The target is an EthD domain-containing protein from leotiomyceta.

Target sequence: MTATYTNLYPREAEFNGNYYVNTHMALAAELLGPSVLVSWELYRLPDDAPFSYEIAVTWASAEARQRALESDAGQTLARDVVNFSRMPPIVMLRRPLACGGP

Starting nanobody, numbered sequentially along the chain: QVQLVETGGGLVQTGGSLRLSCKASGRTGLIYSVGWFRQAPGKERDFVAKITWSDGSTTYADSVKGRFTISRDNASNMVYLLMNNLKPEDTAVYYCAADLLPFGRLTSSKVYQYWGQGTQVTVSS

All structures and outcomes here are computed rather than measured, with each edit judged at the predicted interface.

## Candidate 1: L30I

L30I, in the nanobody's CDR1 loop, is expected to help. Leucine packs against the target's V82, R86 and M87, while isoleucine keeps V82 and R86 but lets go of M87. The binder's L101 also loses touch with target V81. The side chain stays hydrophobic, but these losses don't explain the gain. This candidate becomes the parent, the design on which further edits are made.

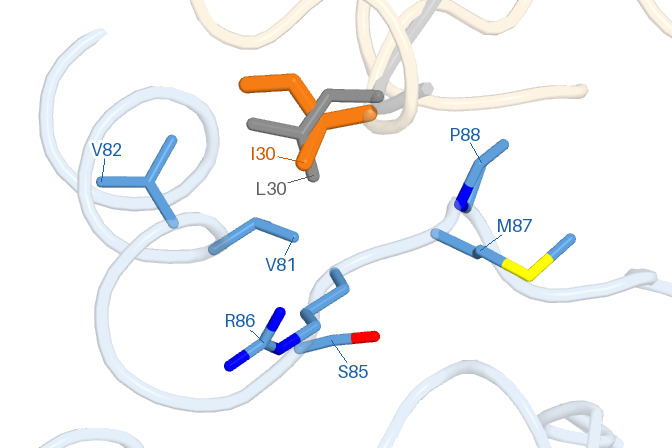
L30I near target V82, R86 and M87, with the old side chain in gray, the new one in orange and target residues in blue. Throughout, dashed lines are the polar contacts of just the one model drawn; the discussion ignores those that don't recur across predictions.

## Candidate 2: R105K

Making R105K in CDR3 gives a poorer predicted binder. The parent's arginine rests against target Q66 and forms a backbone hydrogen bond with it. With lysine, the complex can't be modelled with confidence. Both residues are positive, so arginine's longer reach or broad, flat tip may matter beyond its charge. The parent keeps R105.

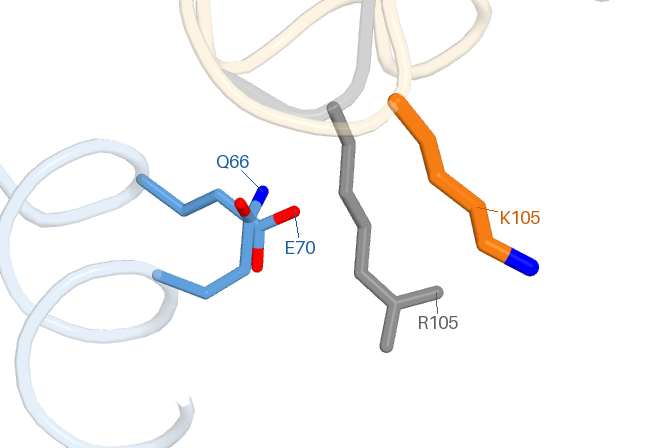
R105K beside target Q66 and E70.

## Candidate 3: R27G, L100F, Y114H

R27G in CDR1, together with L100F and Y114H in CDR3, is expected to hurt badly. In the parent, R27 hydrogen-bonds to the backbone of target V82. L100 only grazes the target's A78, V82 and P88, and Y114 brushes R79 and V82. The candidate has no reliable predicted placement. Glycine removes a hydrogen-bonding side chain and phenylalanine adds bulk, but the edits can't be judged separately. None is kept.

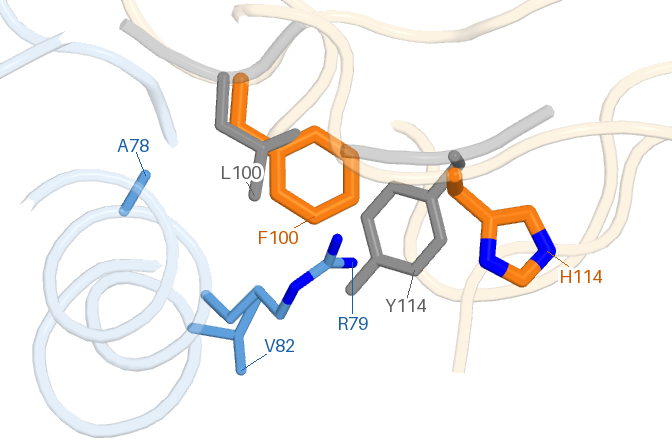
L100F and Y114H with target A78, R79 and V82.

## Candidate 4: V111K

With V111K in CDR3, the nanobody is a much poorer predicted binder. Valine sits against L69 and E70 on a target helix, and the lysine version finds no dependable fit. A positive charge near E70 might look attractive, but a long, charged chain is probably a poor substitute for a compact nonpolar one next to L69. Valine stays.

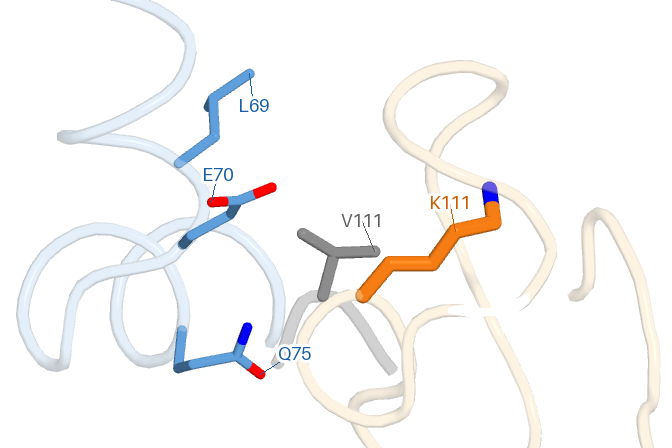
V111K near target L69, E70 and Q75.

## Candidate 5: I30T

I30T, back in CDR1, is expected to hurt considerably. Isoleucine lies against target V82 and R86, whereas threonine leaves the binding arrangement uncertain. Both branch close to the backbone, but threonine is shorter and carries a hydroxyl. The position seems to need the larger hydrophobic surface that leucine and isoleucine share, and the parent retains I30.

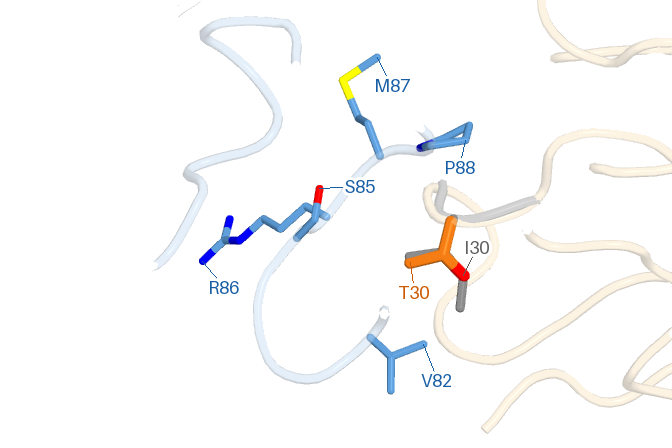
I30T beside target V82, S85, R86, M87 and P88.

## Candidate 6: F103V

The CDR3 edit F103V makes a better predicted binder. In the parent, phenylalanine packs against the target's Y5, V91 and M92 and makes a backbone hydrogen bond to R65. Valine merely skims target L69. Elsewhere in the loop, however, P102 gains a backbone hydrogen bond to R65, and S108 settles against target E70. Removing the ring may let the loop seat better as a whole. F103V joins L30I in the new parent.

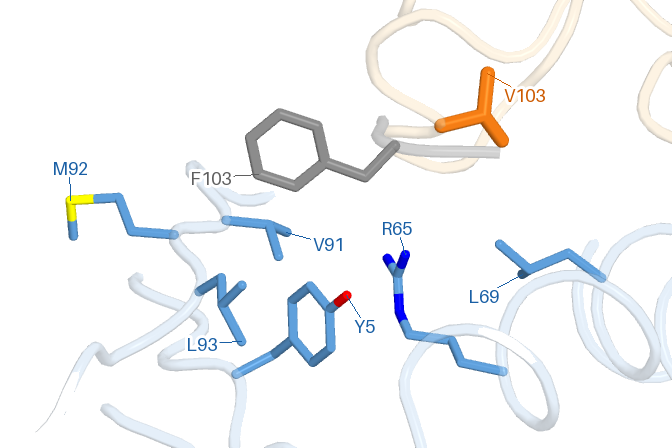
F103V among target Y5, R65, L69, V91, M92 and L93.

## Candidate 7: V111F

V111F is expected to hurt a great deal. Valine's packing on target L69 and E70 gives way to a complex that can't be confidently placed. Phenylalanine is hydrophobic, so nonpolar character alone is not enough. Taken with the lysine result, this suggests that position 111 has little room for a large side chain. The parent is unchanged.

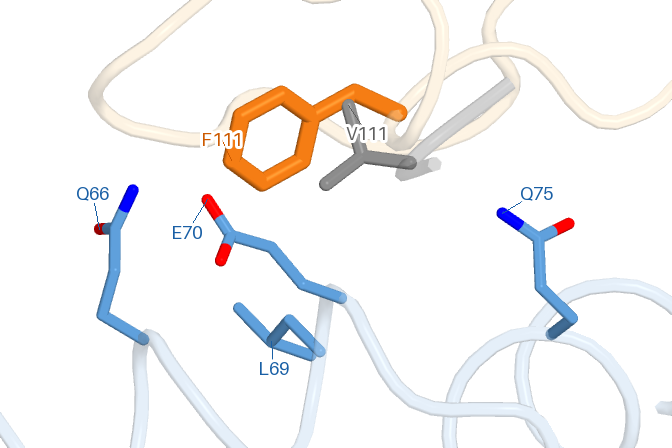
V111F with target Q66, L69, E70 and Q75.

## Candidate 8: G29A, L106Y, Y114D

Combining G29A in CDR1 with L106Y and Y114D in CDR3 yields a far poorer predicted binder. Alanine, like glycine, only brushes the target's R86, M87 and P88. L106 packs on target Q66, but tyrosine there makes no consistent contact. Aspartate at 114 turns a glancing touch on target R79 into a salt bridge.

The binder's L101 also gains packing on V81 and P89, and its V103 on L69. Those gains don't account for the result. Losing Q66 may contribute, though no edit is isolated, and all are dropped.

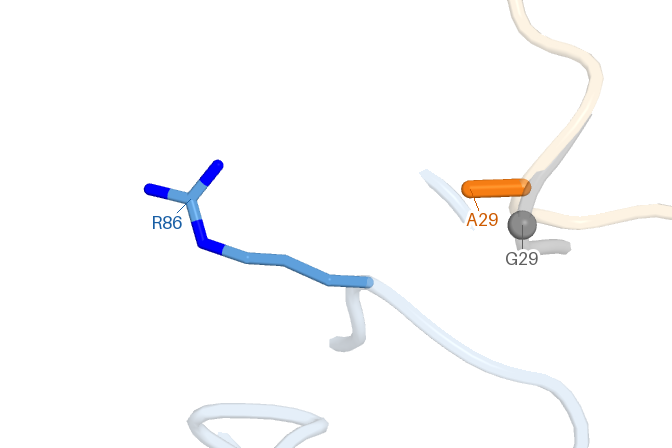
G29A next to target R86.

## Candidate 9: S108F

S108F, in CDR3, is expected to hurt severely. The small, polar serine nestles against target E70, and with phenylalanine no trustworthy complex emerges. A bulky ring probably crowds this stretch of helix, and it has no hydroxyl to offer the glutamate. The parent holds on to serine.

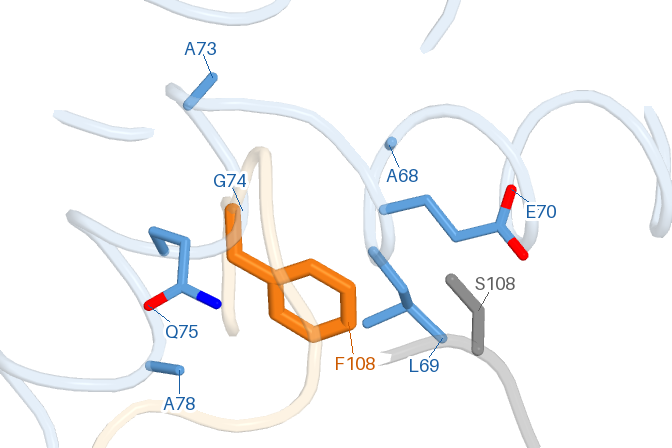
S108F laid onto the parent's pose, near target L69, E70, G74 and Q75.

## Candidate 10: L106Y, Y112Q, Y114A

The CDR3 edits L106Y, Y112Q and Y114A produce a much poorer predicted binder. In the parent, L106 leans on target Q66, Y112 makes a backbone hydrogen bond to Q75, and Y114 lightly touches R79. The candidate's position on the target is unresolved. Glutamine could in principle keep a backbone bond, but losing the tyrosines might alter the loop's shape. L106Y has now appeared in two unfavorable combinations, though never alone. These edits are set aside.

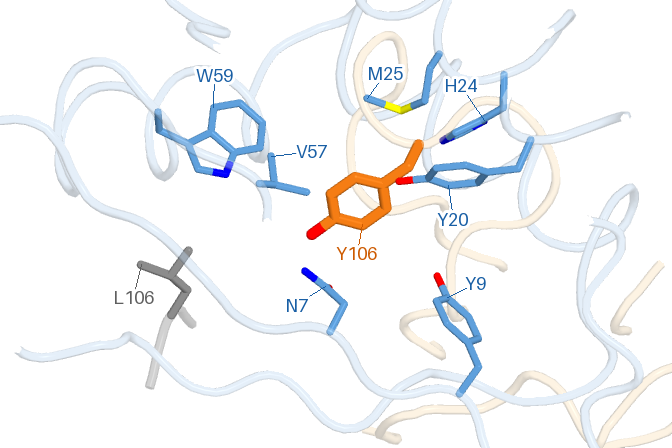
L106Y laid onto the parent's pose, with target N7, Y9, Y20, H24, M25, V57 and W59.

## Candidate 11: L101D

Predictions say L101D in CDR3 will hurt sharply. Leucine packs on target A78, while aspartate leaves no convincing bound model. Alanine offers only a methyl group, so a carboxylate pressed against it would likely lose water without gaining a polar partner. L101 remains.

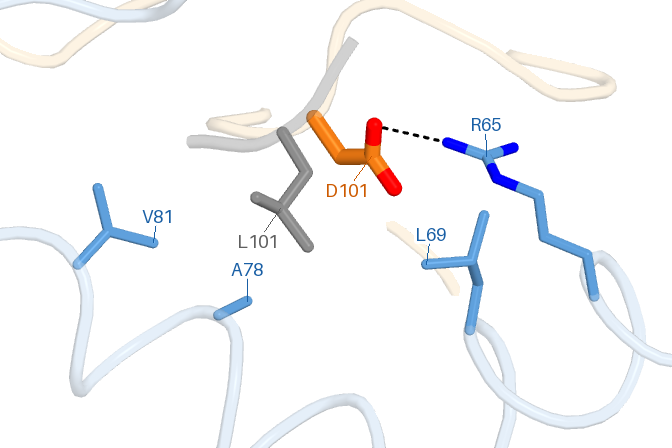
L101D near target R65, L69, A78 and V81.

## Candidate 12: Q113L

Q113L, toward the end of CDR3, makes the nanobody a far poorer predicted binder. Glutamine lies along target A78 and R79, with a backbone hydrogen bond to R79. The leucine variant can't be positioned reliably. Leucine could supply packing, so the missing amide or the branched shape may be the problem beside this partly polar surface. The parent keeps glutamine.

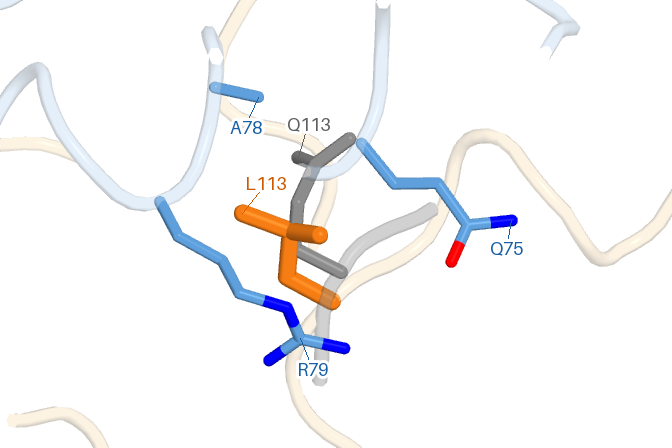
Q113L beside target Q75, A78 and R79.

## Candidate 13: S108N

S108N is expected to hurt substantially. Asparagine preserves serine's packing on target E70 and adds a hydrogen bond to it. Around it, though, the binder's P102 loses its backbone bond to R65, L106 comes away from Q66, and V111 leaves L69. As with phenylalanine, extra size may be the trouble, here apparently shifting the loop for the sake of a local bond. S108 stays.

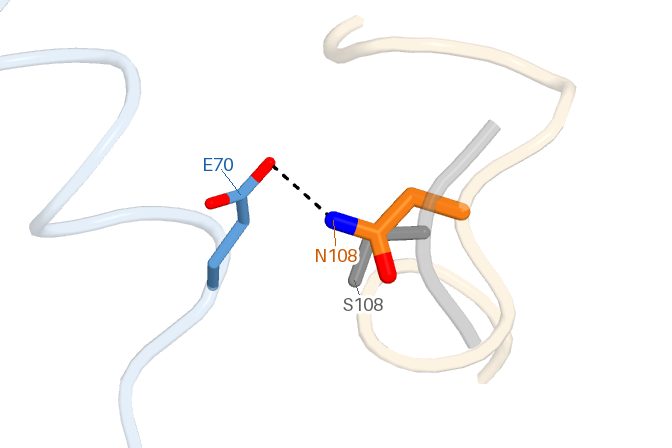
S108N next to target E70.

## Candidate 14: L100V

Shortening a CDR3 side chain with L100V is expected to help. Leucine makes only fleeting contact with the target's A78, V82 and P88, whereas valine packs properly on A78. The gain comes even though P102 loses its backbone bond to R65 and S108 its packing on E70. The compact side chain may simply fit this helix more closely. This is the new parent, carrying L30I, F103V and L100V.

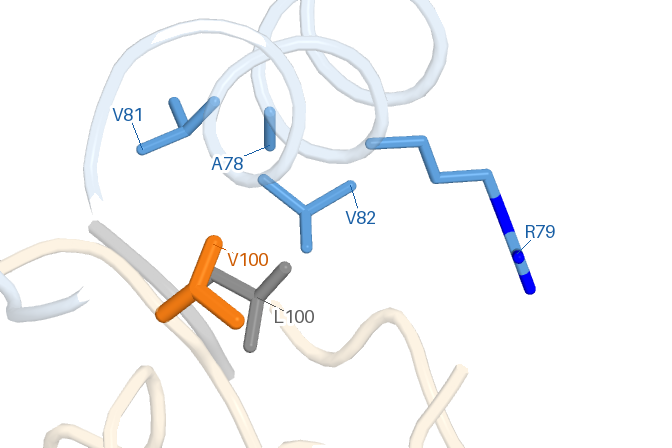
L100V with target A78, R79, V81 and V82.

## Candidate 15: V100I

V100I gives a poorer predicted binder. Both residues pack on target A78, so the contacts don't explain the difference. Valine has now outperformed both leucine and isoleucine, which hints that even one extra carbon is unwelcome here. The parent stays with V100.

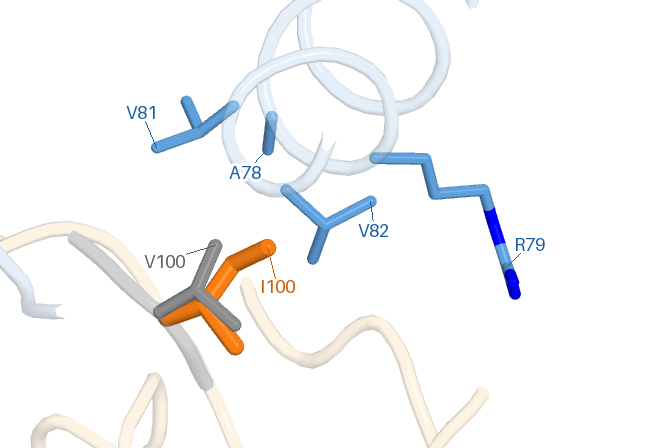
V100I with target A78, R79, V81 and V82.

## Candidate 16: I30L, S33A, Q113N

I30L and S33A in CDR1, along with Q113N in CDR3, make a better predicted binder. In this parent, I30 packs on target R86 and shares a backbone-to-backbone hydrogen bond with it. The restored leucine gives up that bond but spreads across V82, R86 and M87. Neither residue at 33 makes lasting contact. Asparagine at 113 keeps glutamine's packing on A78 and trades the R79 contacts for a hydrogen bond to Q75, so unlike leucine it still offers an amide.

Elsewhere, L101 gains target L69, and P102 gains P88 and recovers its backbone bond to R65. L106 loses Q66, and V111 loses E70. Credit belongs to the combination, particularly since isoleucine was favored at 30 in the starting background. All three edits enter the parent.

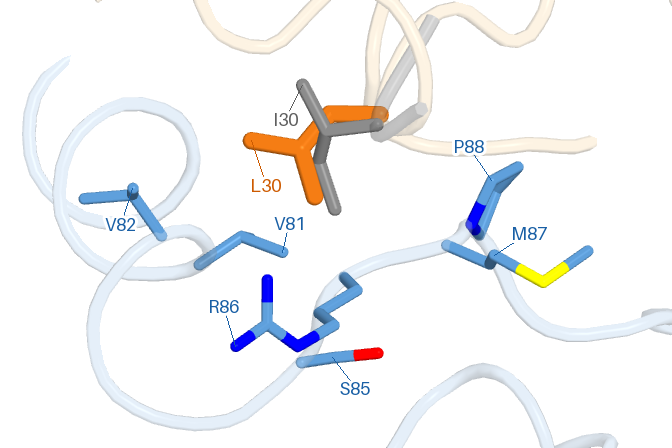
I30L near target V82, R86, M87 and P88.

## Candidate 17: V34M

The CDR1 edit V34M is expected to hurt. Neither valine nor methionine touches the target consistently, so the contacts offer no explanation. The longer side chain might disturb the nanobody's own packing. It is not carried forward.

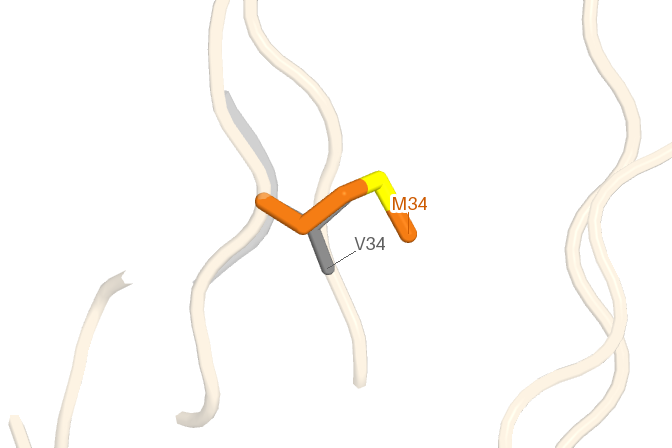
V34M, with no target residue close enough to be drawn.

## What the target wants

The best design overall is candidate 16, which differs from the start by S33A, L100V, F103V and Q113N. It is a far better predicted binder than the starting nanobody, and its interface is modelled with confidence.

Final sequence: QVQLVETGGGLVQTGGSLRLSCKASGRTGLIYAVGWFRQAPGKERDFVAKITWSDGSTTYADSVKGRFTISRDNASNMVYLLMNNLKPEDTAVYYCAADVLPVGRLTSSKVYNYWGQGTQVTVSS

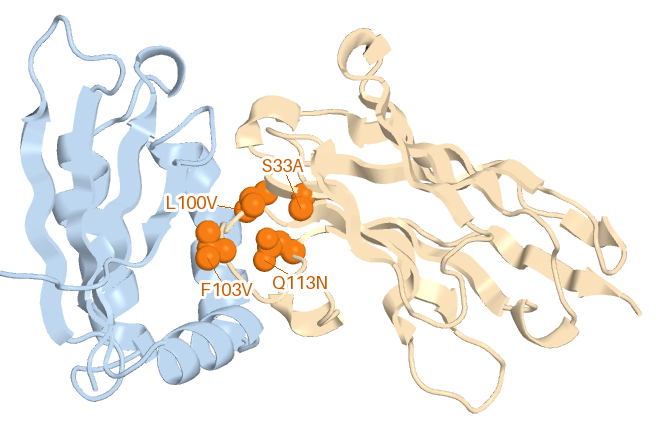
The final complex, with the target in pale blue, the binder in pale orange and side chains that differ from the start as orange spheres.

The predictions favor a hydrophobic, mostly compact CDR3 core. The binder's V100 and L101 cover target A78, with L101 also reaching L69. P102 lies on P88, P89 and V91, V103 joins it on V91, and both make backbone hydrogen bonds to R65. Valine is preferred to the larger residues tried alone at 100 and 103, and aspartate is disfavored at 101.

Polar contacts fill out the loop. The binder's R105 engages Q66 and forms a salt bridge with E70, and lysine is a poorer substitute. A small serine at 108 hydrogen-bonds to E70, where K110 also packs. Target Q75 takes backbone hydrogen bonds from K110 and Y112 and also bonds with N113, a position where an amide appears preferable to leucine.

On the CDR1 side, the predictions favor leucine or isoleucine at 30, against the target patch around V82 and R86. The binder's Q1 and R27 also rest on V82, and R27 bonds to the backbone of S85, though it sits near the like-charged R86.

The models argue against threonine at 30, methionine at 34 and larger side chains at 108 or 111. They also favor judging the whole loop's fit, since a new hydrogen bond or salt bridge can accompany much weaker predicted binding.